Target, the flagellar protein FlgN from Clostridium: MKEELKDIMVKEYNALKNLLNSLDKQHQLFLQNDIFALENMVKVIENNNKSIAELEVERRKLVGANSMKDIINVFKDEELENNYRDINMLLQEIKFQKDSNELLFKQGLVFTNRVLNIFSPNRNLKTYNSLGKIGR

Starting binder, a nanobody (VHH): QVQLVETGGGLVQAGGSLRLSCAASGNILSSYDVGWFRQAPGKQRELVAAIYIGGIIYYADSVKGRFTISRDNTKGSVYLQMNSLKPEDTAVYYCAAGLFLGDGVAIDYWGRGTQVTVSS

The site is largely helical and mixes exposed charges with hydrophobic side chains. The binder's CDR2 (Y52, I53, I56 and Y58) lies along the target stretch from N49 to R60, while CDR3 reaches target E56, R60, M68, Y84, L91 and K95. Residues are numbered sequentially along each chain, not by an antibody scheme. All structures and binding effects described here are computed, not measured.

## Variant 1: CDR1 and CDR2

S31G+G54D is predicted to bind far worse than the starting design. Neither original residue has a steady target contact, and the variant cannot be placed reliably, so contacts offer no explanation. Adding one glycine and removing another may disturb the loop shapes. The starting design remains the running best.

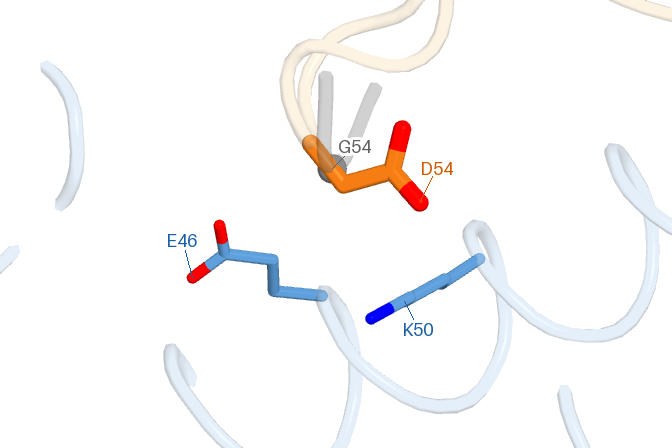
G54D is overlaid on the earlier pose near target E46 and K50, with the old side chain gray, the new one orange and target residues blue. The close-ups each come from a single predicted structure, whose polar contacts are dashed; the text follows the consensus of the predictions, so the two can differ.

## Variant 2: position 27

With N27Y, predicted binding is much stronger. In CDR1, N27 only grazes target K133, whereas Y27 rests against target F105 and K106, whose ring and long aliphatic stem plausibly suit an aromatic partner. The pose also shifts: binder L101 meets target E12, binder D103 engages target M68 and the K69 backbone, and binder Y52 leaves target V57. The benefit may therefore be partly indirect. This variant becomes the running best.

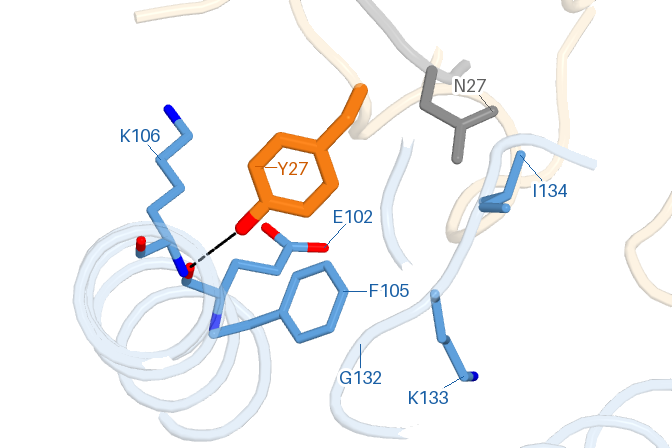
N27Y is shown with target E102, F105, K106 and K133.

## Variant 3: positions 101 and 102

L101V+G102Y is expected to enhance affinity. In CDR3, the smaller V101 keeps target E56 and L91 but gives up E12 and L16. Y102 retains the glycine's backbone hydrogen bonds to target E56 and R60 and adds packing against M9, R59, M68, Y84 and I87. Covering this mostly hydrophobic patch probably outweighs the loss of binder D103's hydrogen bond to target Y84, although the substitutions are not tested separately. Both are carried forward.

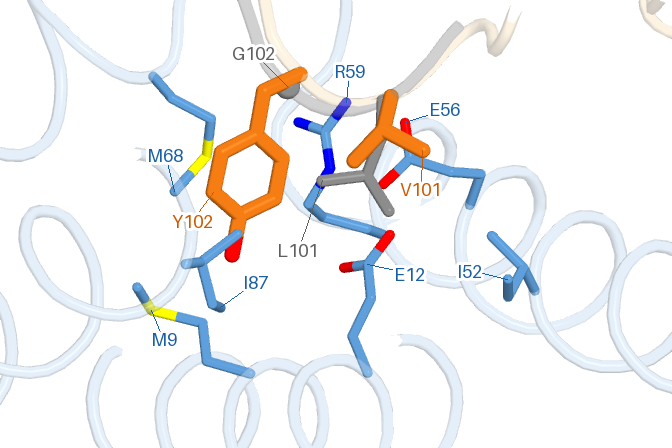
L101V+G102Y is shown with target M9, E56, R59, M68 and I87.

## Variant 4: positions 101 and 103

The predicted effect of V101F+D103W is strongly negative. F101 loses the valine's packing and merely brushes target E56 and R60. W103 abandons the hydrogen bonds to the target backbone at M68 and K69 and moves onto the patch used by binder Y102. As the pose shifts, Y102 loses target Y84, and binder V105 and A106 lose target L91. The added rings seem to crowd the loop, and new contacts from binder S31 and Y52 do not compensate. Neither substitution is kept.

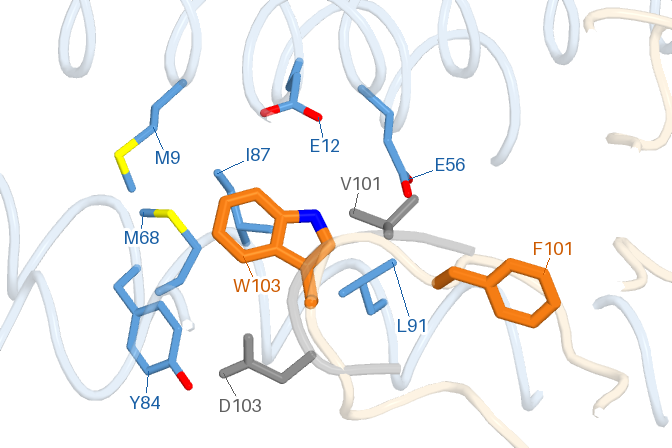
V101F+D103W is shown with target M9, E56, M68, Y84, I87 and L91.

## Variant 5: position 100

F100K sharply reduces predicted binding. F100 has only a glancing contact with target E56, while K100 forms a backbone hydrogen bond to target R60 in a different pose. A hydrophobic residue here may support the shape of CDR3 in a way that a charged one cannot. The running best keeps F100.

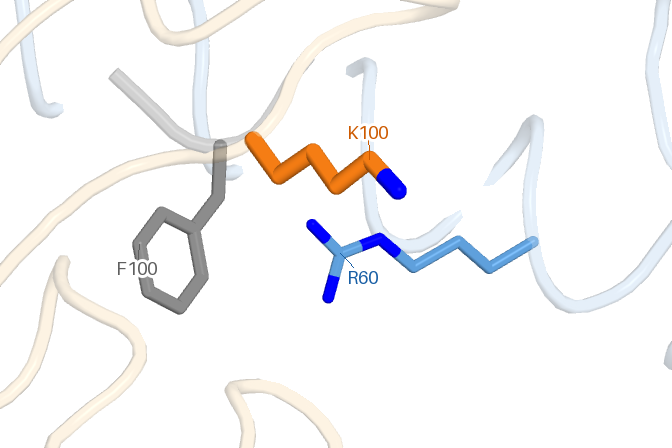
F100K is shown with target R60.

## Variant 6: positions 58 and 105

Y58E+V105G is predicted to bind worse. In CDR2, E58 preserves the tyrosine's packing on target R60, adds a salt bridge to it and reaches target V57. Binder Y52 also gains a hydrogen bond to R60. G105, however, scarcely reaches target L91, against which the valine packed. Lost hydrophobic contact and a looser CDR3 may outweigh the new polar bonds. The pair is dropped.

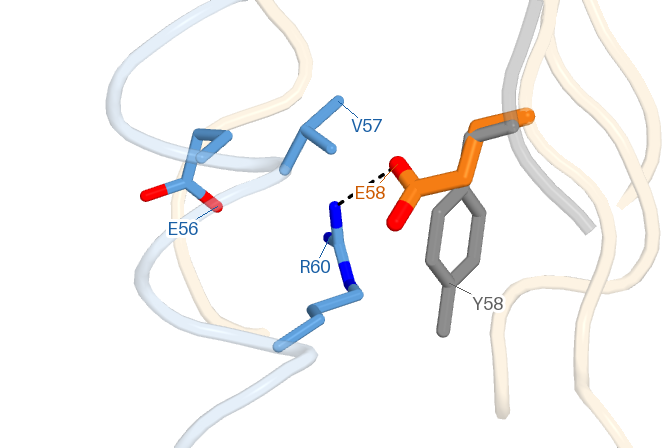
Y58E is shown with target E56, V57 and R60.

## Variant 7: positions 32 and 107

With Y32R+I107D, predicted binding is essentially unchanged. R32 forms a salt bridge with target E102, replacing the tyrosine's hydrogen bond there and its packing on K98. D107 trades a backbone hydrogen bond to target K95 for packing and a salt bridge with K98, but sits near the like-charged D99. Binder V105 also loses target L91. Gains and losses appear to cancel, and the running best stands.

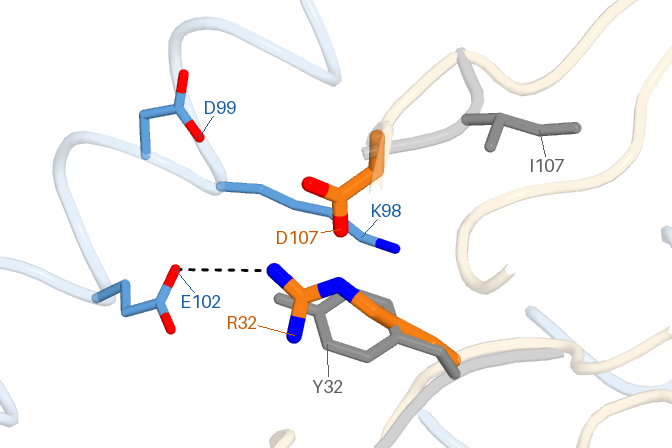
Y32R+I107D is shown with target K98, D99 and E102.

## Variant 8: positions 52 and 106

Predicted binding is much weaker for Y52L+A106Q. L52 still packs on target A53 and Q106 on target L91, as their predecessors do, but the pose shifts and binder V105 leaves L91. The larger, polar glutamine may unsettle this hydrophobic contact, though the loss of the tyrosine ring could matter as much. Neither is retained.

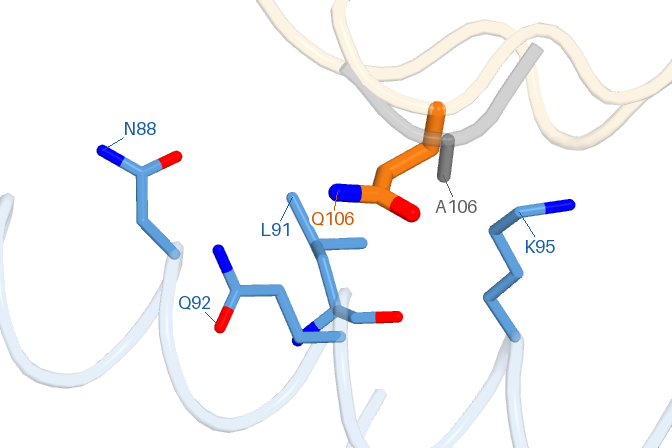
A106Q is shown with target N88, L91, Q92 and K95.

## Variant 9: position 57

I57T leaves predicted binding about the same. Binder I57 has no steady contact, and T57 only skims target V57. Elsewhere, binder Y32 loses its packing on target K98. Position 57 appears peripheral, and the isoleucine stays.

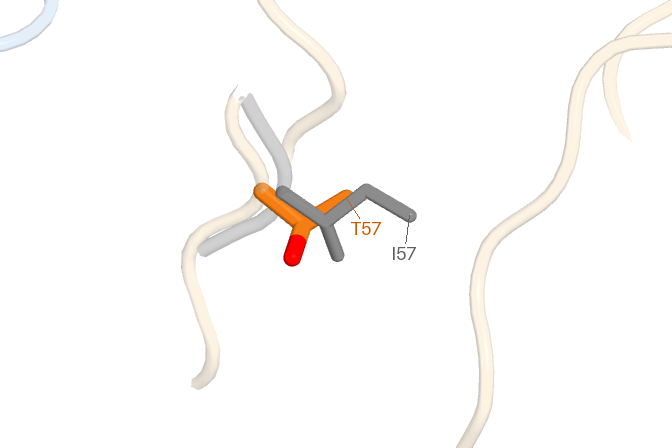
I57T is shown with no target residue close enough to be drawn.

## Variant 10: positions 58 and 105

The predicted effect of Y58Q+V105T is neutral. Q58 keeps the packing on target R60 and adds V57, while T105 exchanges firm packing on target L91 for light contacts with N88, L91, Q92 and K95. Position 58 evidently need not be aromatic, and threonine's branched shape may replace valine better than glycine does. The running best is unchanged.

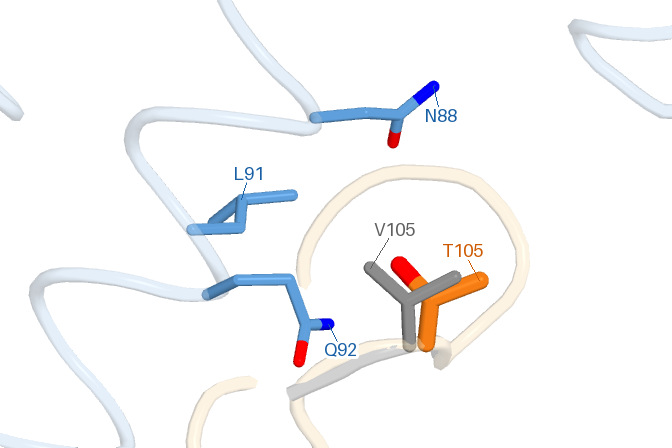
V105T is shown with target N88, L91 and Q92.

## Variant 11: position 103

D103E makes no clear difference to predicted binding. Like the aspartate, E103 packs on target S67 and M68 and hydrogen-bonds to the backbone of M68 and K69. Its extra length also allows a hydrogen bond to target Y84, without evident benefit. It is not adopted here.

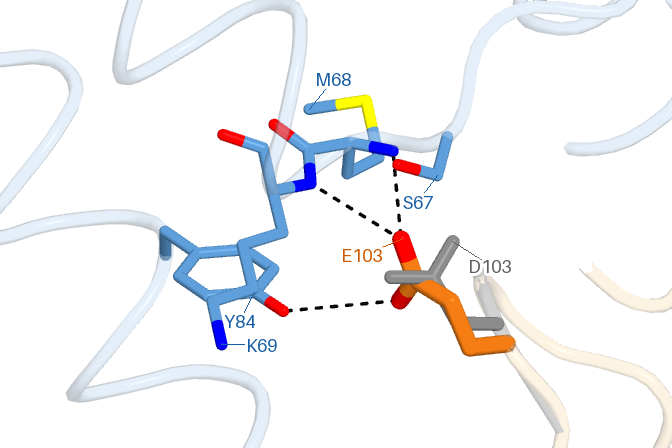
D103E is shown with target S67, M68, K69 and Y84.

## Variant 12: positions 102 and 103

Y102R+D103W is expected to reduce affinity greatly. The variant has no reliable pose, so its contacts cannot be read. It removes both the ring covering the target's hydrophobic patch and the acid bonded to the target backbone, and arginine may be unwelcome near target R59 and R60. The pair is discarded.

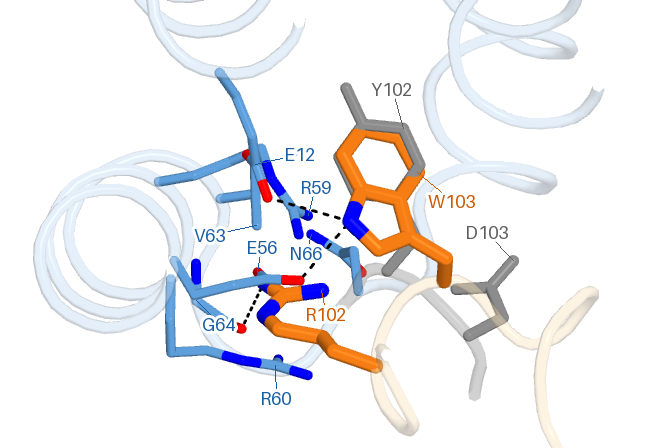
Y102R+D103W is shown with target E12, E56, R59 and R60.

## Variant 13: position 27

The reversion Y27N leaves predicted binding roughly unchanged. By now Y27 only brushes target E102 and K106. N27 makes no steady contact, and binder D103 loses its packing on target M68. The tyrosine's earlier advantage thus seems to depend on context, perhaps fading once CDR3 has changed. The running best retains Y27.

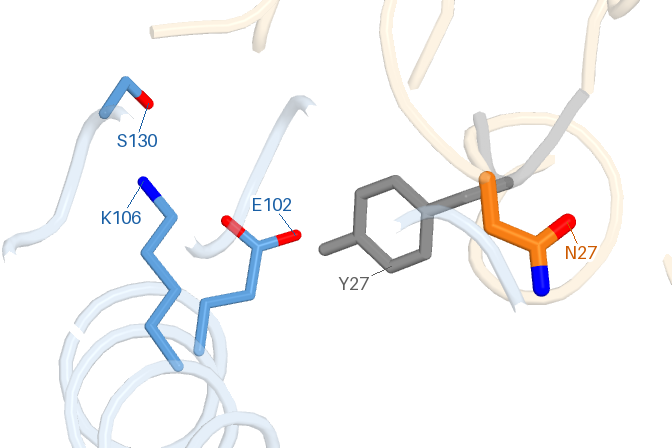
Y27N is shown with target E102, K106 and S130.

## Variant 14: positions 100 and 103

For F100M+D103E, predicted binding is improved. M100, like the phenylalanine, hardly touches target E56, and E103 exchanges the aspartate's contacts with target S67, M68 and K69 for a hydrogen bond to Y84. In the shifted pose, binder Y52 regains target V57, binder Y102 reaches target L91, and binder A106 trades L91 for a backbone hydrogen bond to target K98, which binder Y32 leaves. Since D103E alone is neutral, the flexible methionine, by itself or with the glutamate, probably helps the loop settle. This variant becomes the running best.

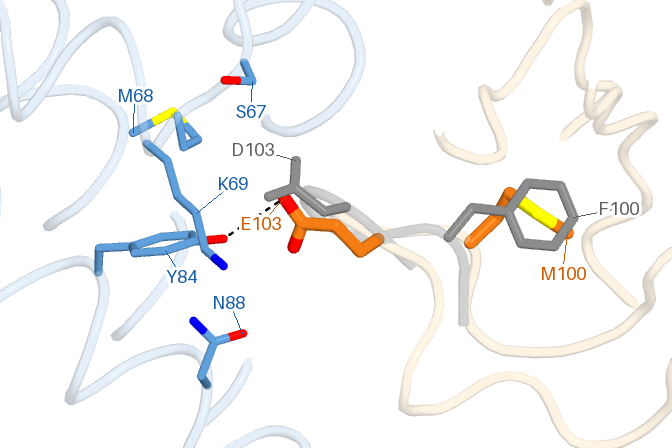
F100M+D103E is shown with target S67, M68, K69, Y84 and N88.

## Variant 15: positions 103 and 105

E103L+V105E is predicted to bind far worse. L103 packs on target S67 but cannot hydrogen-bond to Y84, and E105 takes over that bond while leaving target L91. The pose shifts, costing binder Y102 its backbone bond to target R60 and its packing on L91, and binder A106 its bond to target K98. Swapping the acidic and hydrophobic positions seems to pull CDR3 out of register. The pair is not kept.

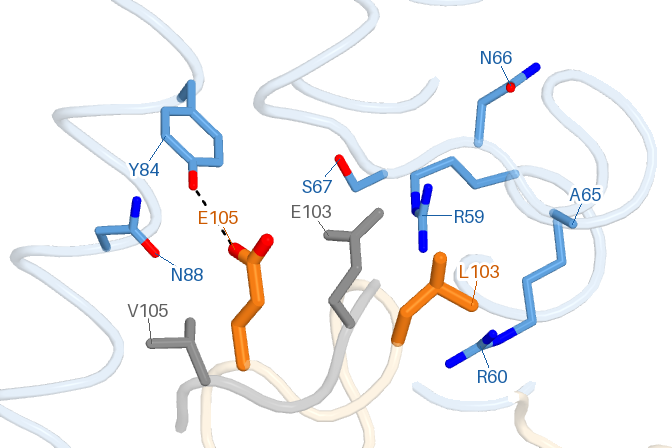
E103L+V105E is shown with the earlier binder overlaid on the new pose, near target R60, S67, Y84 and N88.

## The final design

The best design overall is variant 14, which carries N27Y+F100M+L101V+G102Y+D103E. It is predicted to bind far better than the starting design, with a confidently modelled interface.

Final sequence: QVQLVETGGGLVQAGGSLRLSCAASGYILSSYDVGWFRQAPGKQRELVAAIYIGGIIYYADSVKGRFTISRDNTKGSVYLQMNSLKPEDTAVYYCAAGLMVYEGVAIDYWGRGTQVTVSS

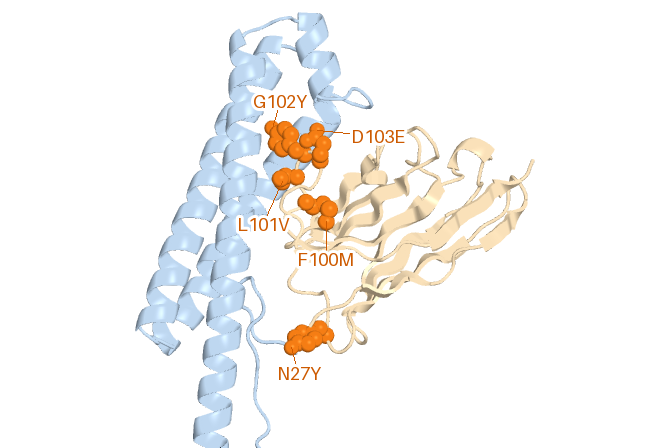
The final complex is shown with the target pale blue, the binder pale orange and the side chains that differ from the start as orange spheres.

## What this target asks of a binder

The predictions favor an interface centered on CDR3. Binder position 102 suits a tyrosine that covers target M68, Y84, I87 and L91, hydrogen-bonds to E12 and holds E56 and R60 through its backbone. Around it, the models favor compact side chains at binder 101, 105 and 106, an uncharged hydrophobic residue such as methionine at 100, and an acid at 103 near target Y84. Binder L99 adds hydrophobic packing on target L19, I52 and I94, while binder D108 and Y109 pair with target K98 and E102.

In CDR2, binder Y52, I53 and I56 supply packing along target N49 to V57, and positions 57 and 58 tolerate some polar replacements. Tyrosine at binder 27 helps early but later appears dispensable.

The predictions disfavor lysine at binder 100 and combinations that put tryptophan or leucine at 103, glycine or glutamate at 105, or more bulk at 101 or 106. Extra salt bridges bring no predicted gain in the variants that also give up packing on target L91.